# Designing a minibinder against holo-[acyl-carrier-protein] synthase

The target is holo-[acyl-carrier-protein] synthase from Nitrobacteraceae, or possibly one domain of it.

Target sequence: MMVLGHGVDLVDVESIRRWIEDPRDPLVSRCFNAEEITEIGEGSDRVERLAGRFAAKEAVLKALGTGYGAGISFKDVVVRRNAGCPPEVVLRGGAASAAAAMGVIDWKLSISHAGGMSIASAIALGVPPQSAHPAEGPR

Starting binder sequence: GEKKLIIKYRSPEGEKKIEVTLPEEVVNKLEKILSSVPLEPGDILAISVDGKEFTFRADKDGKLVLIRERSREELLEKIREEDQ

Computed backbone of the complex, before any changes:
């Protein structure tokens, strides 16, 4: 297996706080589904956890090399955290299609916090397809 | 304290660098992350720092070649405007 892409994102936690506190800003509702918000929960570190998840979503999209404007939503990148385990990536919709076309079969995701910032690193792992066209379906 | 993060790269205008001052612990983590994955020719590295998003491809000598540079604010505004 090879590294197919590496995305790194740095997010200012205070920026996330400002988005949450402005009810007219649609960023949180457009980047996170309700289940993700519920999983993160409440508490004094809620904003930092949201910032980490946003950074992780960005890092994954960067590693895919497609960006946000190719039919891919931030909601397509779901970050899950099981107690005692590293964060996991689950891809849906356009993000899953892009990863498959690229030959991605695994991810290494890390999220850390320092200096008022959240830092995420996402490594896409797999086997690059030879000249595969994304529009070609299975036969 | 604070520390400079320096990333050198090639662009159509020649050799350039990202130079940004961040908390030292942030720079140390970023340097460790960036050094932990050796890039093969053609590999993509994309990083967001200092309000900007950079996409690089590694060349045959392992040097970063700039493919795209974008503003984070442009990304956020597109997300705000995409209605579904």
């Amino acid at each position: 297996m090879m590294v197919l892409g590496h995305g790194v994102d740095l997010v200012d936690v205070e920026s996330i706080r400002r988005w949450i506190e402005d009810p007219r800003d649609p960023l949180v509702s457009r980047c996170f589904n309700a289940e993700e918000i519920t999983e993160i929960g409440e508490g004094s570190d809620r904003v930092e956890r949201l910032a980490g998840r946003f950074a992780a979503k960005e890092a994954v999209l960067k590693a895919l090399g497609t960006g946000y404007g190719a039919g891919i939503s931030f909601k397509d990148v779901v970050v899950r955290r099981n107690a005692g385990c590293p964060p996991e990536v689950v891809l849906r919709g356009g993000a899953a299609s892009a990863a498959a076309a690229m030959g991605v079969i695994d991810w290494k995701l890390s999220i850390s916090h320092a200096g008022g910032m959240s830092i995420a690193s996402a490594i896409a792992l797999g086997v690059p397809p030879q000249s595969a066209h994304p529009a070609e379906g299975p036969r | 304290g604070e520390k400079k993060l320096i990333i050198k790269y090639r662009s159509p205008e020649g050799e350039k660098k990202i130079e940004v001052t961040l908390p030292e612990e942030v720079v140390n983590k970023l340097e460790k992350i960036l050094s932990s994955v050796p890039l093969e020719p053609g590999d993509i590295l994309a990083i967001s720092v200092d309000g900007k998003e950079f996409t690089f491809r590694a060349d045959k000598d392992g040097k970063l070649v700039l493919i795209r540079e974008r503003s984070r604010e442009e990304l956020l505004e597109k997300i705000r405007e995409e209605d579904q």

All structures here are generated by a model, and their effects on binding are predicted, not measured.

1. What does P23Y/V49L do to the binder, whose P23 rests on target G115 while V49 grazes target L10? Predicted binding is essentially unchanged, so the starting design stays. Both larger side chains keep the same partners, and their extra bulk apparently finds little more to cover.

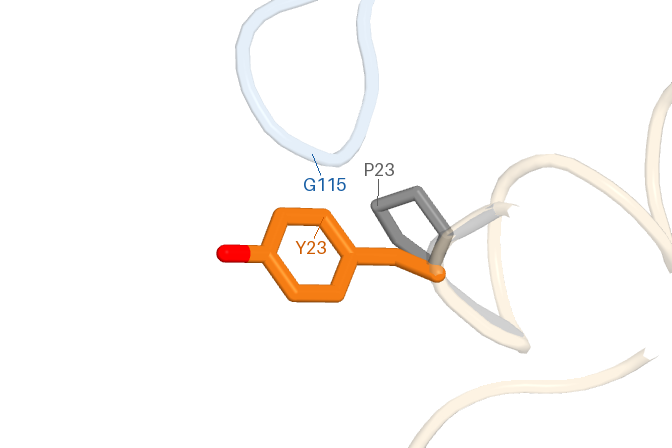
P23Y beside target G115, with the old side chain gray, the new one orange and target residues blue. These views use one predicted model apiece and draw its polar contacts as dashes; a bond that most other predictions lack is treated as absent in the text.

2. How does E25H/K29H fare in the first helix, where E25 contacts target A114 and the G115 backbone, and K29 lies across target S112, A114 and I119? The pair is computed to be unfavorable and is dropped. H25 keeps its predecessor's contacts, while H29 hydrogen-bonds to target S112 but leaves A114. Binder V26 also loses target M117, suggesting that the helix sits less snugly.

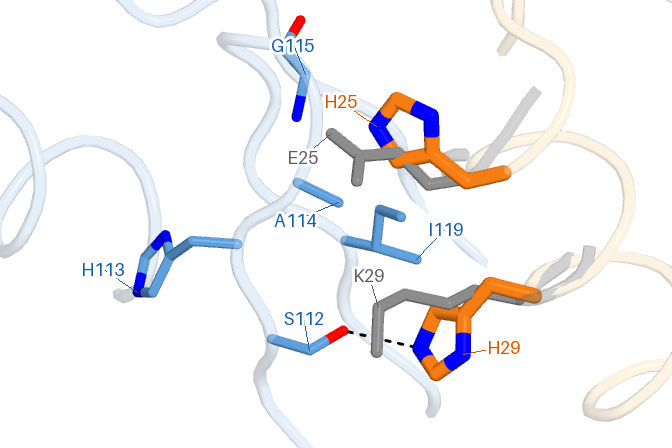
E25H/K29H with target S112, H113, A114, G115 and I119.

3. What follows from D43S/E53Q, given that D43 in the third strand brushes target V3, and E53 in the fourth lies against target K62 near the like-charged E58? The pair is predicted to be tolerated, without gain, and is not kept. Q53 hydrogen-bonds to target E58, while S43 only skims target V3 and L4. Relieving that charge repulsion seems to offer little.

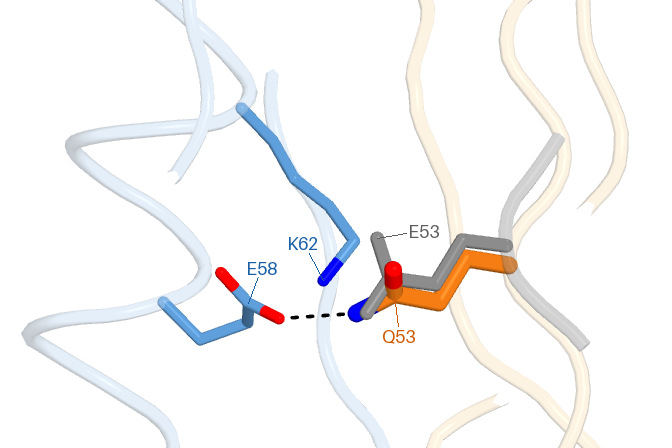
E53Q with target E58 and K62.

4. What about D43L/L45M, which replaces the same aspartate near target V3 and a leucine packed against target H6? The modelled interface improves, making this the best design so far. L43 covers target V3, L4 and G5, and binder R72 gains a salt bridge to target E58, although M45 has little contact with H6. Leucine probably suits this nonpolar stretch of strand better than aspartate, but neither substitution is tested alone.

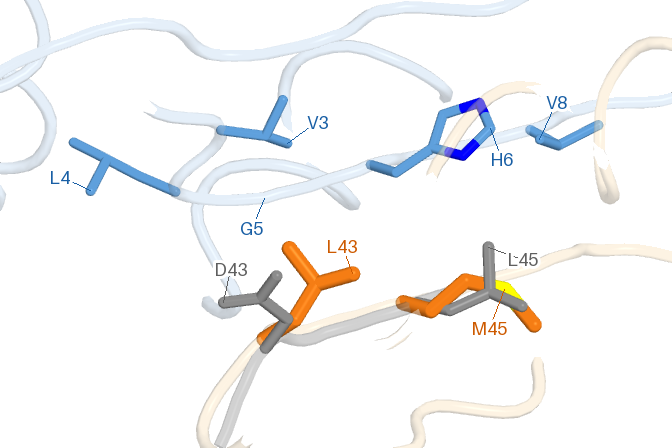
D43L/L45M with target V3, L4, G5, H6 and V8.

5. How does the second helix respond to L76R/I79M, where L76 packs against target W19 and L27, and I79 against target L27, R30, C31, Y68 and F74? The variant is a poorer predicted binder and is set aside. R76 keeps W19 and forms a salt bridge with target D25, but M79 only grazes C31 and F74, and neither holds L27. The new charge pairing apparently cannot repay the lost hydrophobic packing.

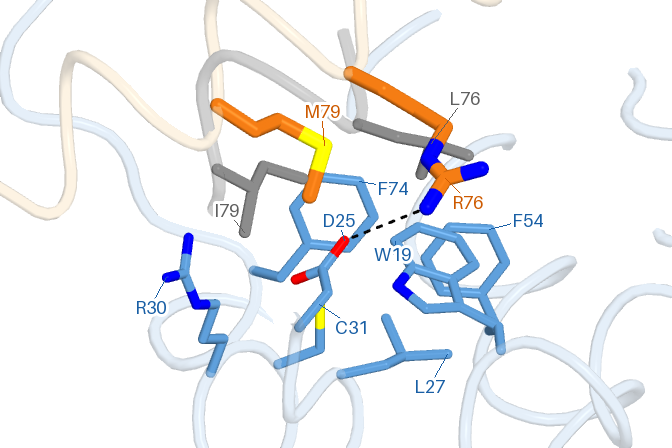
L76R/I79M with target W19, D25, L27, R30, C31, F54 and F74.

6. What happens with L22R/L43F/R70K/E81D? Beforehand, L22 contacts target L10, L43 covers target V3 to G5, R70 hydrogen-bonds to the target Y68 backbone, and E81 brushes target R30. The set is predicted to be severely damaging and is discarded. The model finds no reliable placement for the binder, so contacts cannot explain the result. A charge beside target L10 or a bulky ring at position 43 could be responsible.

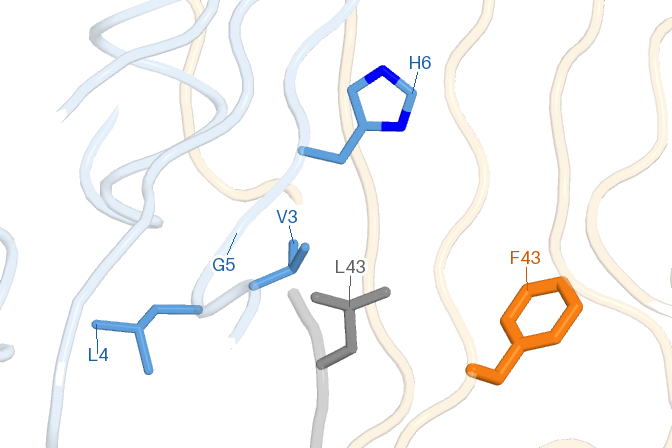
L43F, laid onto the earlier design's pose, with target V3, L4, G5 and H6.

7. Does P23L/Q84N matter, when P23 now only skims target G115 and the terminal Q84 skims target R30? The modelled interface is about as good as before, and the round 4 design stays. L23 settles against G115, but binder L22 loses target L10, and N84 has no lasting partner. Small gains and losses may cancel.

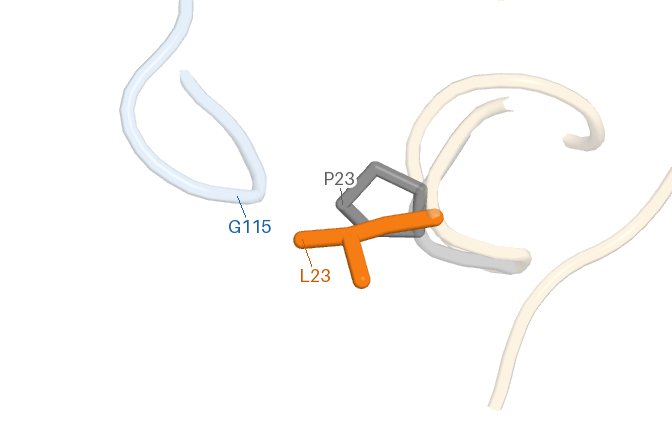
P23L beside target G115.

8. What is the effect of A46Y/R68T? A46 pairs through its backbone with target H6 and V8 and touches target K62, while R68 hydrogen-bonds to the target T66 backbone. The pair is predicted to impair binding and is left behind. Y46 keeps the pairing and reaches target G65, but T68 makes no stable contact. Binder L43 and I47 lose target L4 and V8, respectively, so the ring may be shifting the strand.

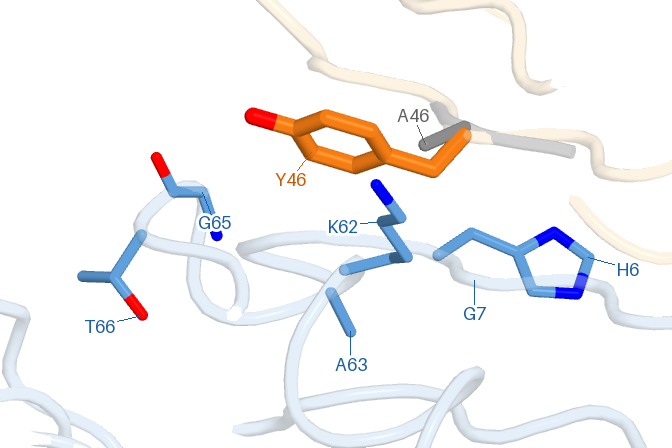
A46Y with target H6, G7, K62, A63, G65 and T66.

9. How does A46V/S48G compare, changing that alanine along with a serine that pairs with target V8 and hydrogen-bonds to target D9 and K62? It is predicted to be tolerated but no better, and is not adopted. V46 keeps the alanine's contacts. G48 gives up the side-chain hydrogen bonds and adds backbone pairing with target L10, perhaps an even trade.

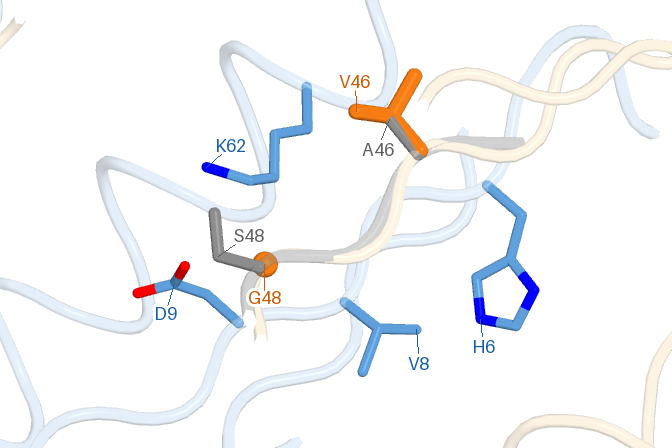
A46V/S48G with target H6, V8, D9 and K62.

10. What comes of N28K/L34F/M45F/S48F? N28 has no regular target partner, L34 and M45 lightly touch the target strand around H6, and S48 bonds to target V8, D9 and K62. The modelled interface deteriorates sharply, and the set is dropped. F45 contacts target V8, K28 and F34 hold nothing steadily, and F48 loses the serine's hydrogen bonds, including its backbone pairing. A ring at 48 may obstruct the paired strands, though the other substitutions could contribute.

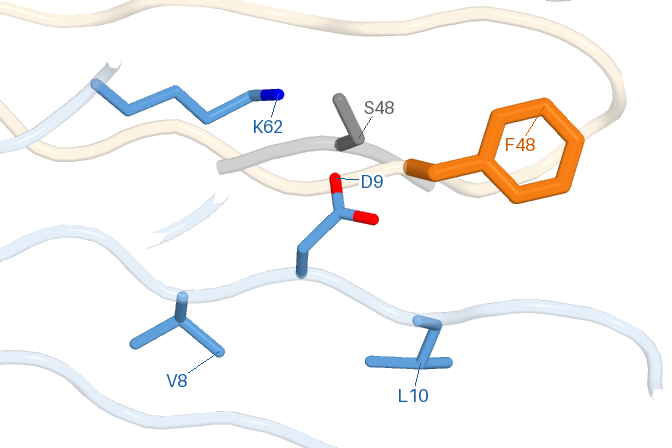
S48F with target V8, D9, L10 and K62.

11. Where does V26A/L43V/I47L/E53L lead? V26 packs against target L10, A114 and M117, L43 against target V3 to G5, I47 against target V8, and E53 against target K62. The combination is computed to be unfavorable and is not kept. L47 and L53 retain their partners, but A26 makes only glancing contacts and V43 holds just V3. Shortening these hydrophobic side chains probably leaves target surface uncovered.

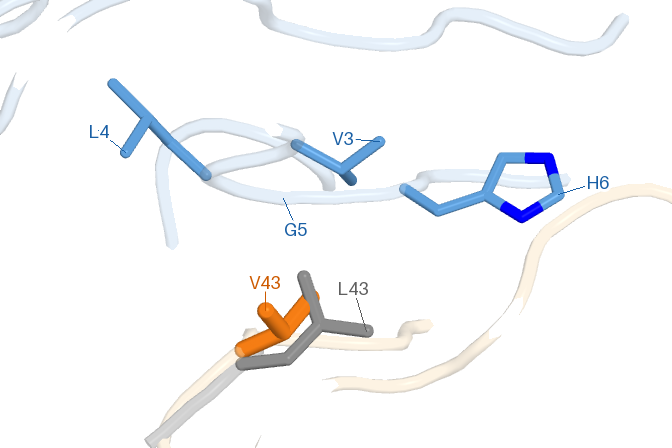
L43V with target V3, L4, G5 and H6.

12. What does M45F/A46G/K78M/E82G bring? M45 grazes target H6, A46 pairs with the target strand beside K62, K78 lies on target Y68, and E82 hydrogen-bonds to target R30 and Y68. The set is predicted to be advantageous and becomes the best design so far. F45 packs against H6, G46 keeps the backbone pairing without touching K62, M78 stays on Y68, and G82 loses the hydrogen bonds. Glycine may let the strands sit closer while the ring covers H6. Credit remains uncertain, especially as F45 also appears in the much poorer predicted binder of round 10.

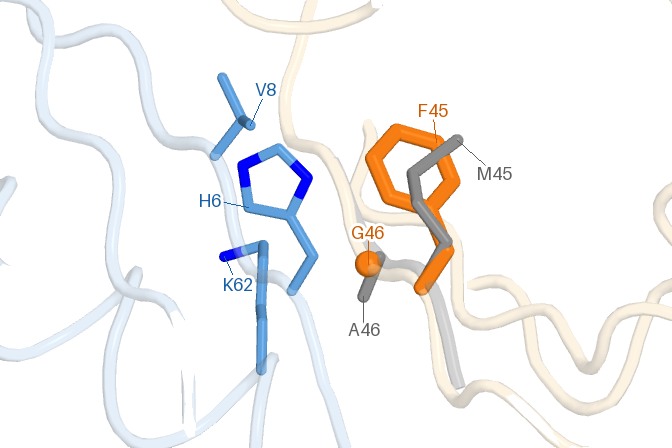
M45F/A46G with target H6, V8 and K62.

13. How does V37W/D83M play out, when the loop residue V37 nestles among target V3, H6 and I123, and D83 brushes target Y68? The variant is a far poorer predicted binder and is discarded. M83 gains a backbone hydrogen bond with Y68, but W37 keeps only H6. Tryptophan is probably too large for the niche that valine fills.

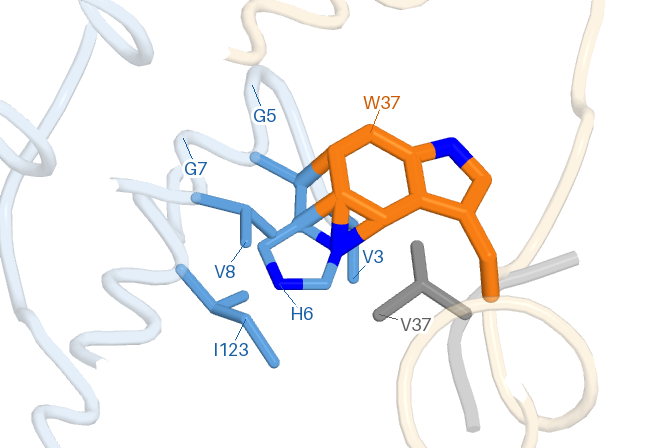
V37W with target V3, G5, H6, G7, V8 and I123.

14. What changes with E53D/R68K, where E53 now forms a salt bridge with target K62 and R68 hydrogen-bonds to the target G65 backbone? Predicted binding stays about level, and the round 12 design remains. D53 keeps the salt bridge, though close to the acidic target D9 and E58, and K68 bonds to the target T66 backbone instead. With charges preserved, these residues seem able to do similar jobs.

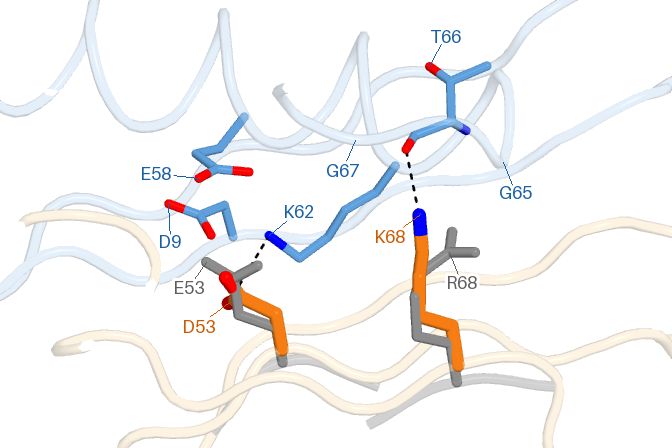
E53D/R68K with target D9, E58, K62, G65, T66 and G67.

15. What results from S48K/R70N, given that S48 bonds to target V8, D9 and K62, while R70 skims target G67 and Y68? The pair is predicted to impair binding and is set aside. K48 forms salt bridges with target D9 and E58, but binder R72 loses its own to D9, L43 slips off target L4 and G5, and N70 has no steady partner. Lysine may compete with R72 and crowd the strand.

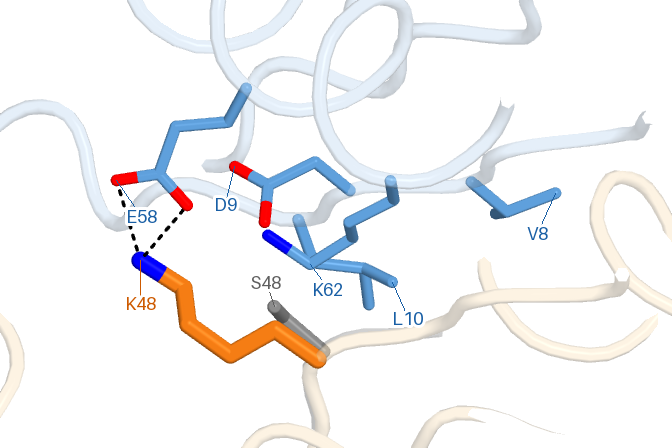
S48K with target V8, D9, L10, E58 and K62.

16. What does V37R/R80L do, with V37 among target V3, H6 and I123, and R80 forming a salt bridge to target D25 while resting on P26 and L27? It is computed to be strongly unfavorable and is dropped. R37 hydrogen-bonds to H6 but abandons V3 and I123, as tryptophan did. L80 contacts target P26 and R30 but loses D25 and L27. Either change could be costly, though the repeated loss at 37 suggests that this site needs a compact side chain.

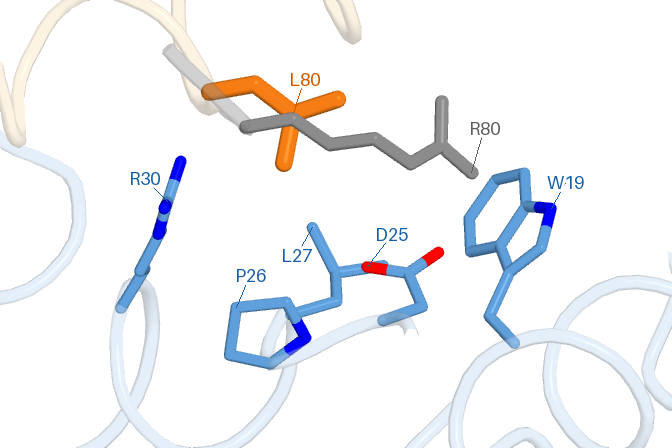
R80L with target W19, D25, P26, L27 and R30.

The best design overall comes from round 12 and carries D43L/L45F/A46G/K78M/E82G relative to the start. It is a far better predicted binder than the starting design, and its interface is modelled with confidence.

Final binder sequence: GEKKLIIKYRSPEGEKKIEVTLPEEVVNKLEKILSSVPLEPGLIFGISVDGKEFTFRADKDGKLVLIRERSREELLEMIREGDQ

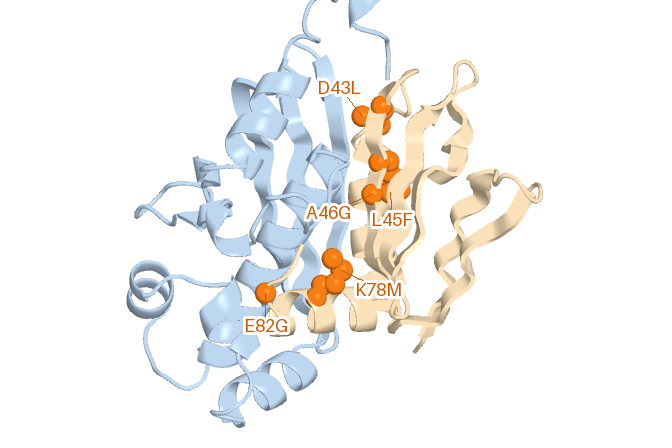
The whole final complex, with the target pale blue, the binder pale orange and side chains that differ from the start as orange spheres.

The predictions favor a binder strand that pairs through positions 44, 46 and 48 with the target backbone from L4 to V8. Along it, they favor leucine at 43 over target V3 to G5, phenylalanine at 45 against target H6, and small residues at 46 and 48. On the neighboring surface, they favor compact V37 among target V3, H6 and I123, V26 against target L10 and M117, and K29 across target A114 and I119.

In the second helix, the favored design keeps hydrophobic L75, L76, M78 and I79 on the target patch formed by W19, L27, C31, Y68 and F74. Binder R72 and R80 flank them, with salt bridges to target D9 and D25.

The predictions argue against rings at 46, long or bulky residues at 37 and 48, shorter side chains at 26 and 43, and trading hydrophobic packing for new salt bridges. Because the substitutions come in groups, each preference at a single position remains an inference.